Nanobody substitutions against a bacterial DUF4242 protein

The target is a bacterial DUF4242 domain-containing protein.

Target sequence: MPTFIIERDVPGADKLSQDDLCALSAKSNAVVADLGVPYTWITSYVAGDKLYCVHEAPSADVIREHAERGGFPANRITEVAAVIGPSTASQGRGK

Starting nanobody, numbered sequentially along the chain like the target: QVQLVESGGGSVQAGGSLRLSCAASGRTDSIKIMAWFRQAPGKERENVAVILTSSGSTYYAESVKGRFTISRDNAKNTVYLQMNSLKPEDTAVYYCAALSLRLTARRGASPSDYWGQGTQVTVSS

All structures here are models, and the binding effects estimated from them have not been tested experimentally.

The first variant makes the CDR3 substitution S110N in the starting design, our initial reference. The serine hydrogen-bonds to the backbone of target G70. Predicted affinity falls sharply, and the nanobody has no reliable placement. The longer asparagine may not fit that hydrogen bond's geometry.

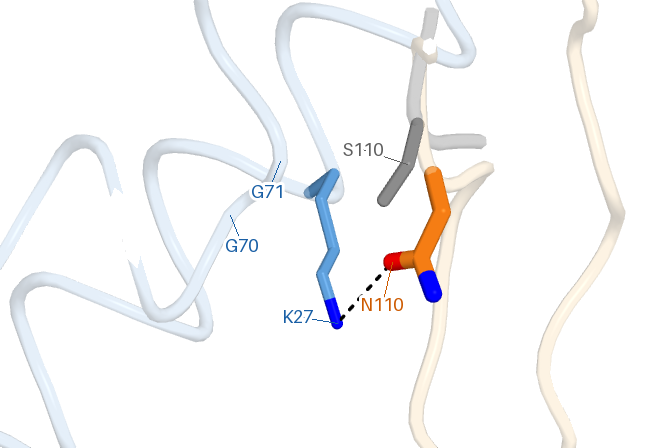
S110N near target K27, G70 and G71, with the old side chain gray, the new one orange and target residues blue. These views use one predicted model apiece and draw its polar contacts as dashes; only those that persist from model to model count as bonds in the text.

D113Y replaces a CDR3 aspartate resting against target P11. Computed binding goes far down. No dependable binding geometry emerges, so crowding by the aromatic ring is only a guess.

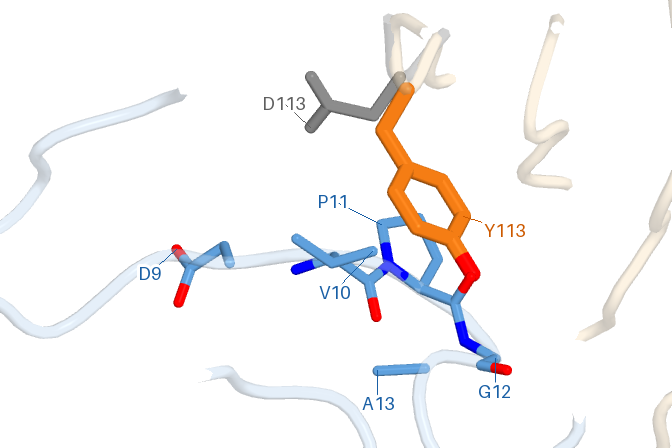
D113Y overlaid on the reference pose, beside target D9 through A13.

L99V shortens a CDR3 leucine that contacts target V10 and L16. The variant ranks much worse, and its position is uncertain. Valine is also hydrophobic, but may lack the reach for this patch.

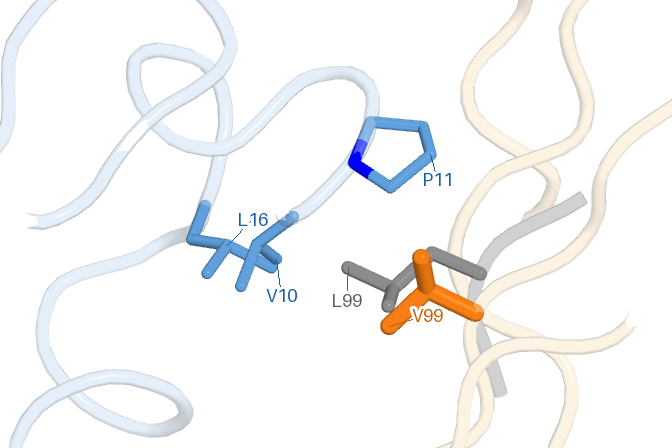
L99V with target V10, P11 and L16.

K32R and L99K come together, changing the CDR1 lysine that forms a salt bridge with target D20 and the leucine on target V10 and L16. The predicted effect is strongly negative, with no convincing complex. Arginine keeps the charge, which makes lysine on a hydrophobic patch the likelier culprit, but neither substitution is isolated.

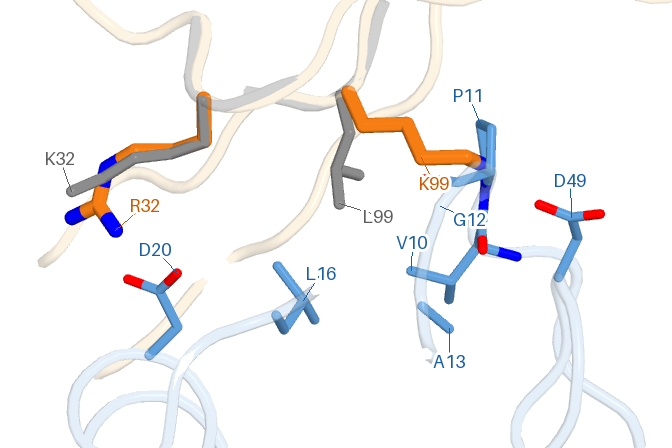
K32R and L99K on the reference pose, with target V10, L16 and D20.

Y59H replaces a CDR2 tyrosine lying against target K15, while L99Q changes that same CDR3 leucine. The pair is predicted to bind far more weakly and cannot be placed reliably. Either substitution could sacrifice useful nonpolar surface.

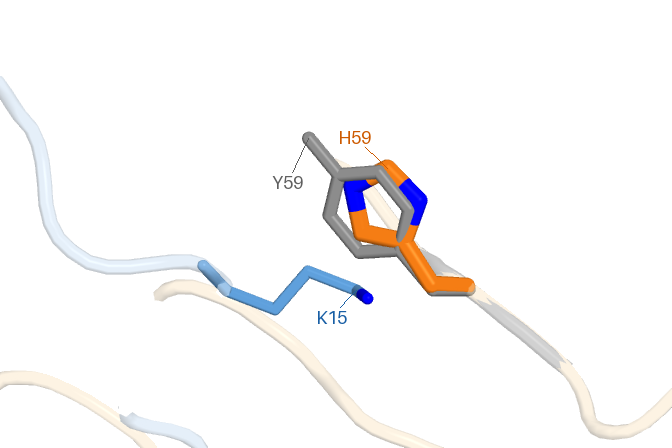
Y59H on the reference pose, beside target K15.

R106G and R107T remove neighboring CDR3 arginines. The first has no consistent target contact, and the second touches target A30. Predicted affinity falls steeply, leaving the pose unresolved. Lost charge, lost packing or glycine's flexibility could each contribute.

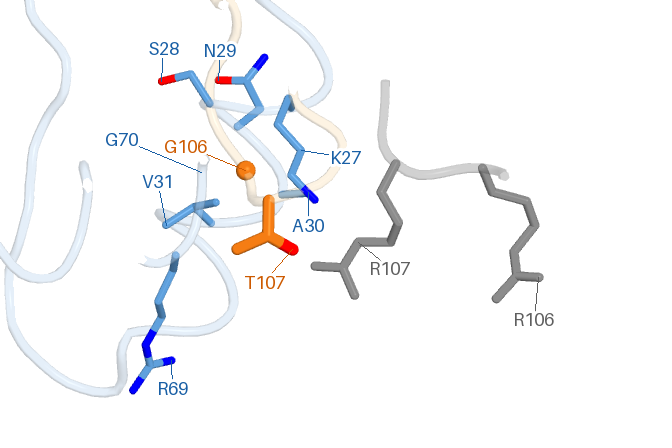
R106G and R107T on the reference pose, with target K27 through V31, R69 and G70.

A109V enlarges a CDR3 alanine that sits against target A23, their backbones joined by a hydrogen bond. Computed binding goes down substantially, without a trustworthy pose. Such a close backbone approach may leave little room for a branched side chain.

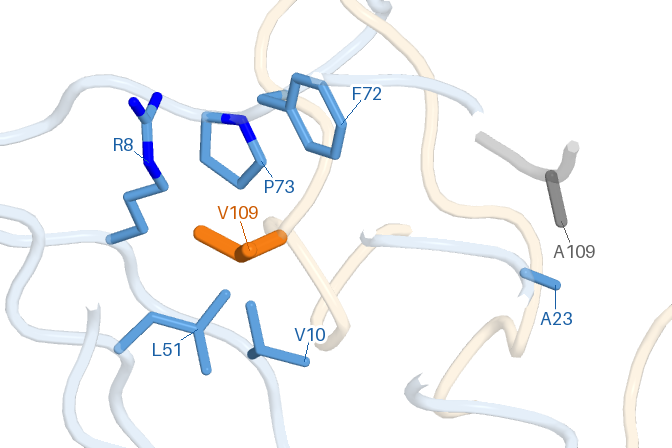
A109V on the reference pose, among target V10, A23, L51 and F72.

L99W and P111W put tryptophans into CDR3, where the leucine contacts target V10 and L16 and the proline contacts target L24 and F72. This variant ranks far worse and has no clear placement. Excess bulk and the loss of proline's backbone restraint are both plausible causes.

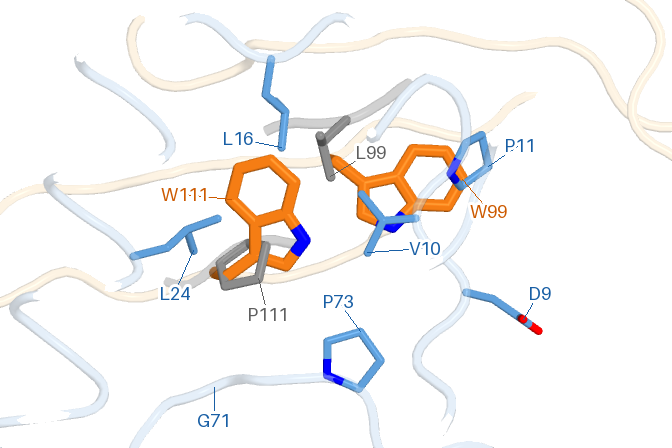
L99W and P111W with target V10, L16, L24 and P73.

L52I changes the branching of a CDR2 residue that only grazes target K15. Predicted affinity rises, and this variant becomes the reference. The isoleucine has no consistent target partner, so the contacts do not explain the gain.

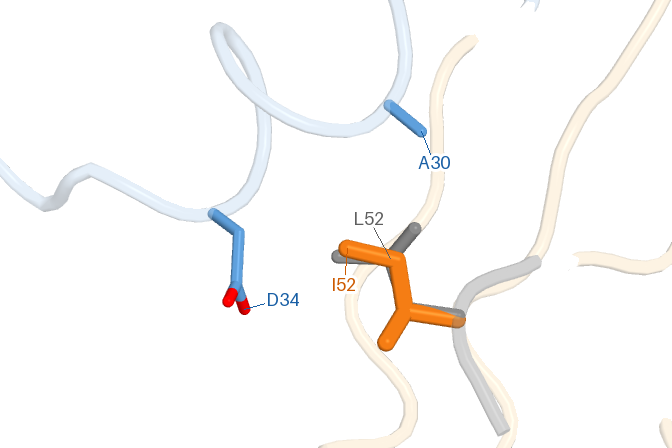
L52I near target A30 and D34, with the old binder overlaid on the new pose.

With L52I carried forward, S100T adds a methyl group to a CDR3 serine that has no regular target contact. The predicted effect is negative. Threonine makes none either, so any explanation, such as altered loop shape, is speculative.

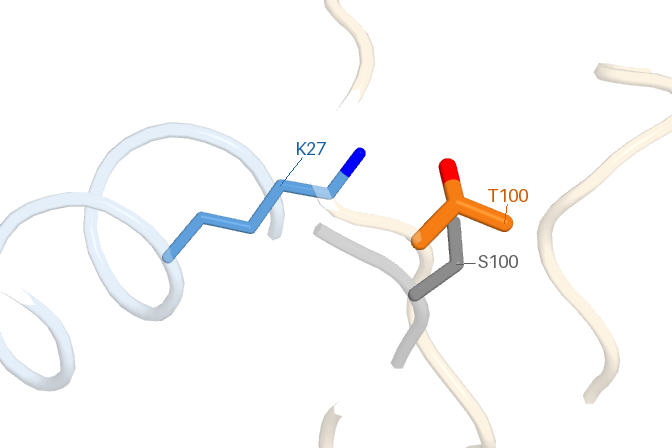
S100T beside target K27.

L99W and L101Q replace CDR3 leucines that touch the target in the starting model but not consistently in the current reference. Computed binding goes down sharply, and no reliable complex results. The contacts offer no explanation, though the leucines might support the loop's conformation.

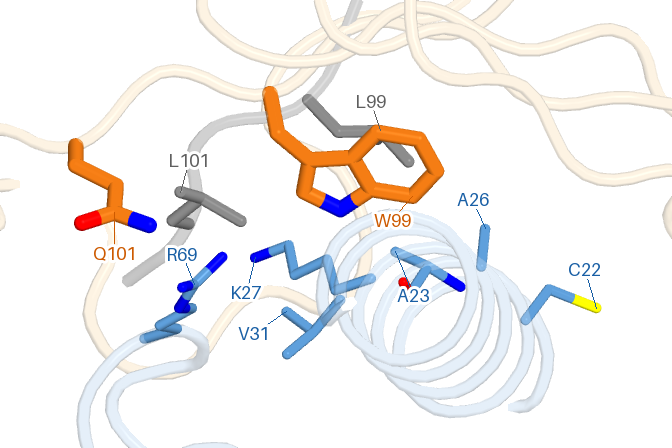
L99W and L101Q on the reference pose, with target A23, A26, K27 and V31.

T104D and A105P change adjacent CDR3 residues, neither in steady contact with the target. The variant is predicted to bind much more tightly and becomes the reference, keeping L52I. Binder P105 lies against target D9 and P73, while binder D104 brushes target D9, V10, P11 and P73. The pose also shifts, bringing binder F37 onto target A23, binder V50 onto target A26 and binder Y59 onto target A30, all along a target helix. Proline restricts the backbone and aspartate often stabilizes turns, so the pair may shape CDR3 in a way that lets the framework and CDR2 settle on that helix. Their individual shares are unknown.

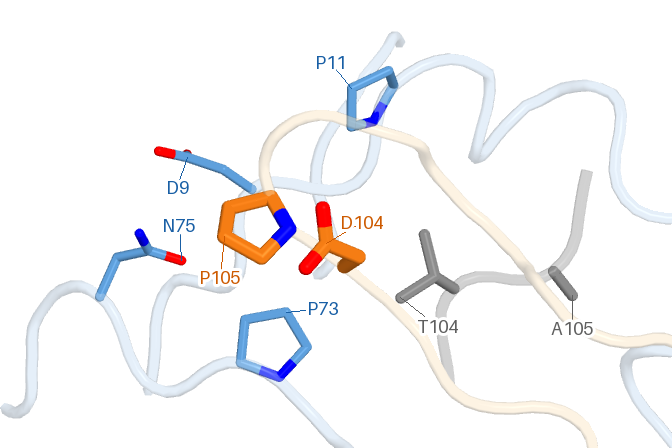
T104D and A105P near target D9, P11, P73 and N75, with the old binder on the new pose.

S57P replaces a CDR2 serine that, in this new reference, touches and hydrogen-bonds to target D34. Predicted affinity falls. Proline still touches the aspartate but has neither a hydroxyl nor a backbone NH to donate, so the missing hydrogen bond probably matters.

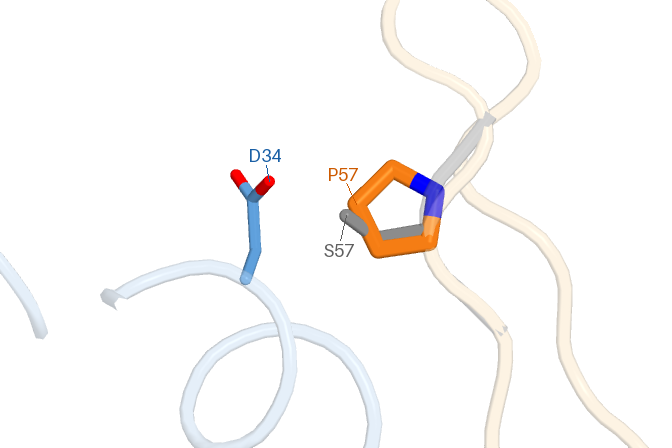
S57P beside target D34.

I52F and P105A alter the CDR2 isoleucine, now against target A30 and D34, and the CDR3 proline against target D9 and P73. The pair ranks much worse. Phenylalanine keeps only target D34, and alanine merely skims target D9, P11 and P73. Binder Y59 loses target A30 and binder R102 loses target G71, although binder D113 also moves away from the like charge of target D20. An ill-fitting ring, a looser loop or both could account for the poorer packing.

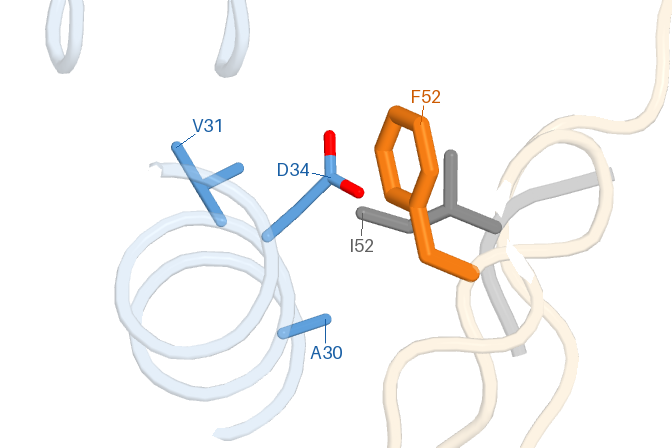
I52F with target A30, V31 and D34.

R107S shortens a CDR3 arginine that now only brushes target P11. The predicted effect is large and negative. Serine makes no lasting contact, and the nanobody adopts a different pose. So light a contact hardly explains this, and the arginine may instead help organize the loop.

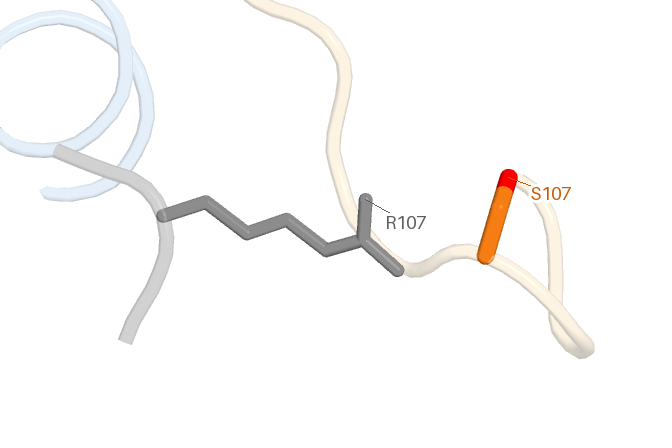
R107S with the old binder on the new pose and no target residue near enough to draw.

S112K puts a long, positive side chain at a CDR3 position with no regular target partner. Computed binding goes far down. Lysine finds no partner either, and the binding pose changes. Direct contacts do not account for the loss.

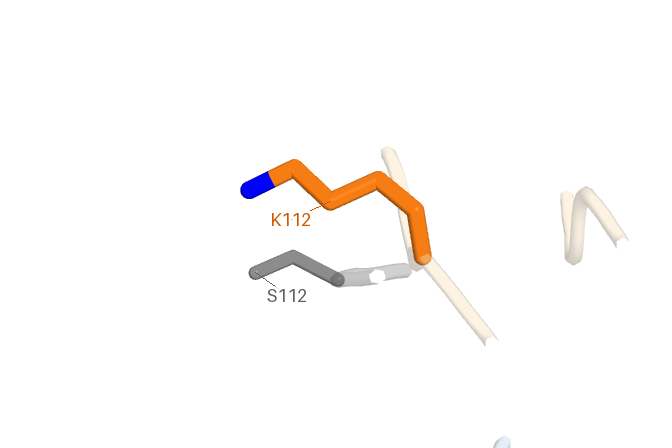
S112K with the old binder on the new pose and no target residue within drawing range.

L101N replaces a CDR3 leucine that now rests on target L24 and makes a backbone hydrogen bond with target K27. The variant is predicted to bind much more weakly. In a shifted pose, asparagine only grazes target R69, G70 and G71. Binder L103 loses target V10 and L24, and binder Y59 loses target A30. The leucine seems to be a hydrophobic anchor, and a new salt bridge from binder D113 to target K27 does not make up for it.

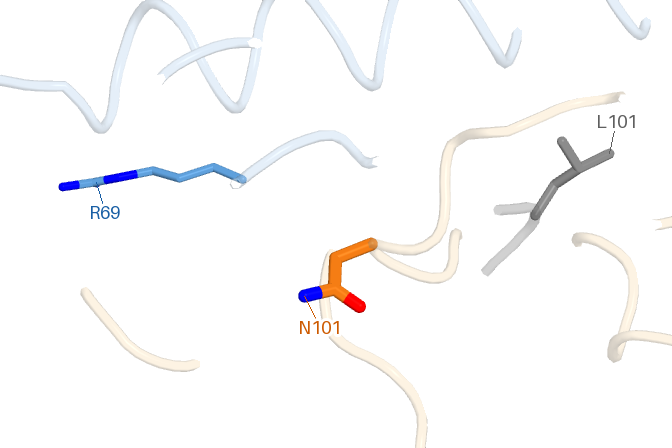
L101N near target R69, with the old binder on the new pose.

V50L lengthens a CDR2 valine seated on target A26 and A30. Predicted affinity falls sharply. Leucine keeps both contacts, binder I33 gains target A30, binder E44 gains target Q18, and binder D113 forms a salt bridge with target K27. However, binder Y59 leaves target A30, and binder L101 loses both target L24 and its hydrogen bond with target K27. The extra carbon probably disturbs a close fit against the helix, trading important contacts for less useful ones.

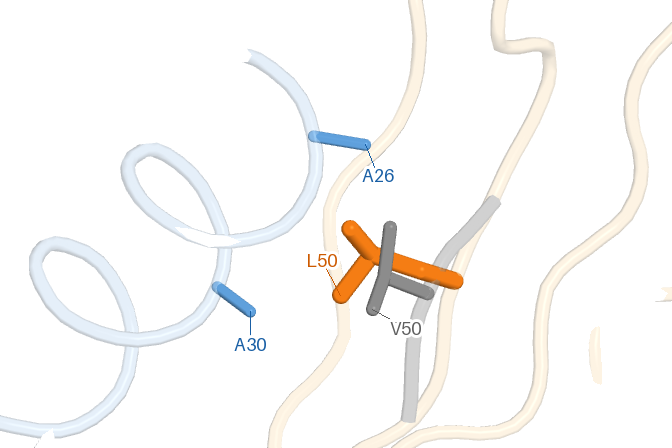
V50L with target A26 and A30.

D104M replaces the CDR3 aspartate that lightly touches target D9, V10, P11 and P73. The variant ranks far worse and cannot be positioned with confidence. This suggests that aspartate matters despite its faint contacts, perhaps by supporting a turn that methionine cannot.

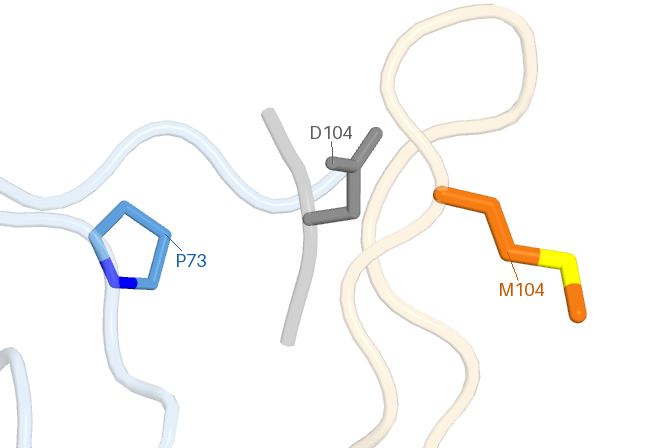
D104M on the reference pose, beside target P73.

The best design overall carries L52I, T104D and A105P. It ranks far better than the start, and its interface is predicted with confidence.

Final sequence: QVQLVESGGGSVQAGGSLRLSCAASGRTDSIKIMAWFRQAPGKERENVAVIITSSGSTYYAESVKGRFTISRDNAKNTVYLQMNSLKPEDTAVYYCAALSLRLDPRRGASPSDYWGQGTQVTVSS

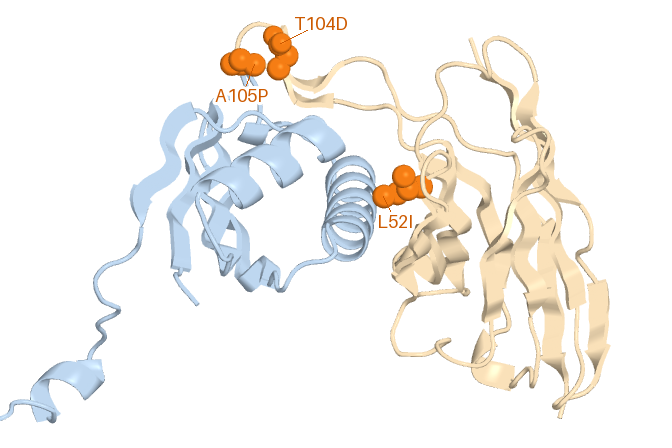
The final complex, with the target pale blue, the binder pale orange and the substituted side chains as orange spheres.

The predictions favor a binder that fits closely along the target helix from C22 to D34. Binder F37, N47, V50, I52 and Y59 cover this alanine-rich face, while binder I33 and L99 lie against target K27. Beta-branched hydrophobic residues are preferred to leucine at binder positions 50 and 52. Binder S55 and S57 hydrogen-bond to target D34, and a donor appears worth keeping at position 57.

In CDR3, the models favor hydrophobic L101 on target L24, alongside binder L103, which covers target V10, L24, F72 and P73 and forms a backbone hydrogen bond with target G71. The role of L103 rests on contacts alone, since it is never substituted. The binder's D104 and P105 are favored as a pair, and its R107 and S112 are worth retaining despite little direct contact.

The predictions argue against extra bulk facing the helix, a small polar residue at binder position 101, proline at 57 and methionine at 104. They also discourage gaining a salt bridge with target K27 at the expense of packing on target L24 and A30.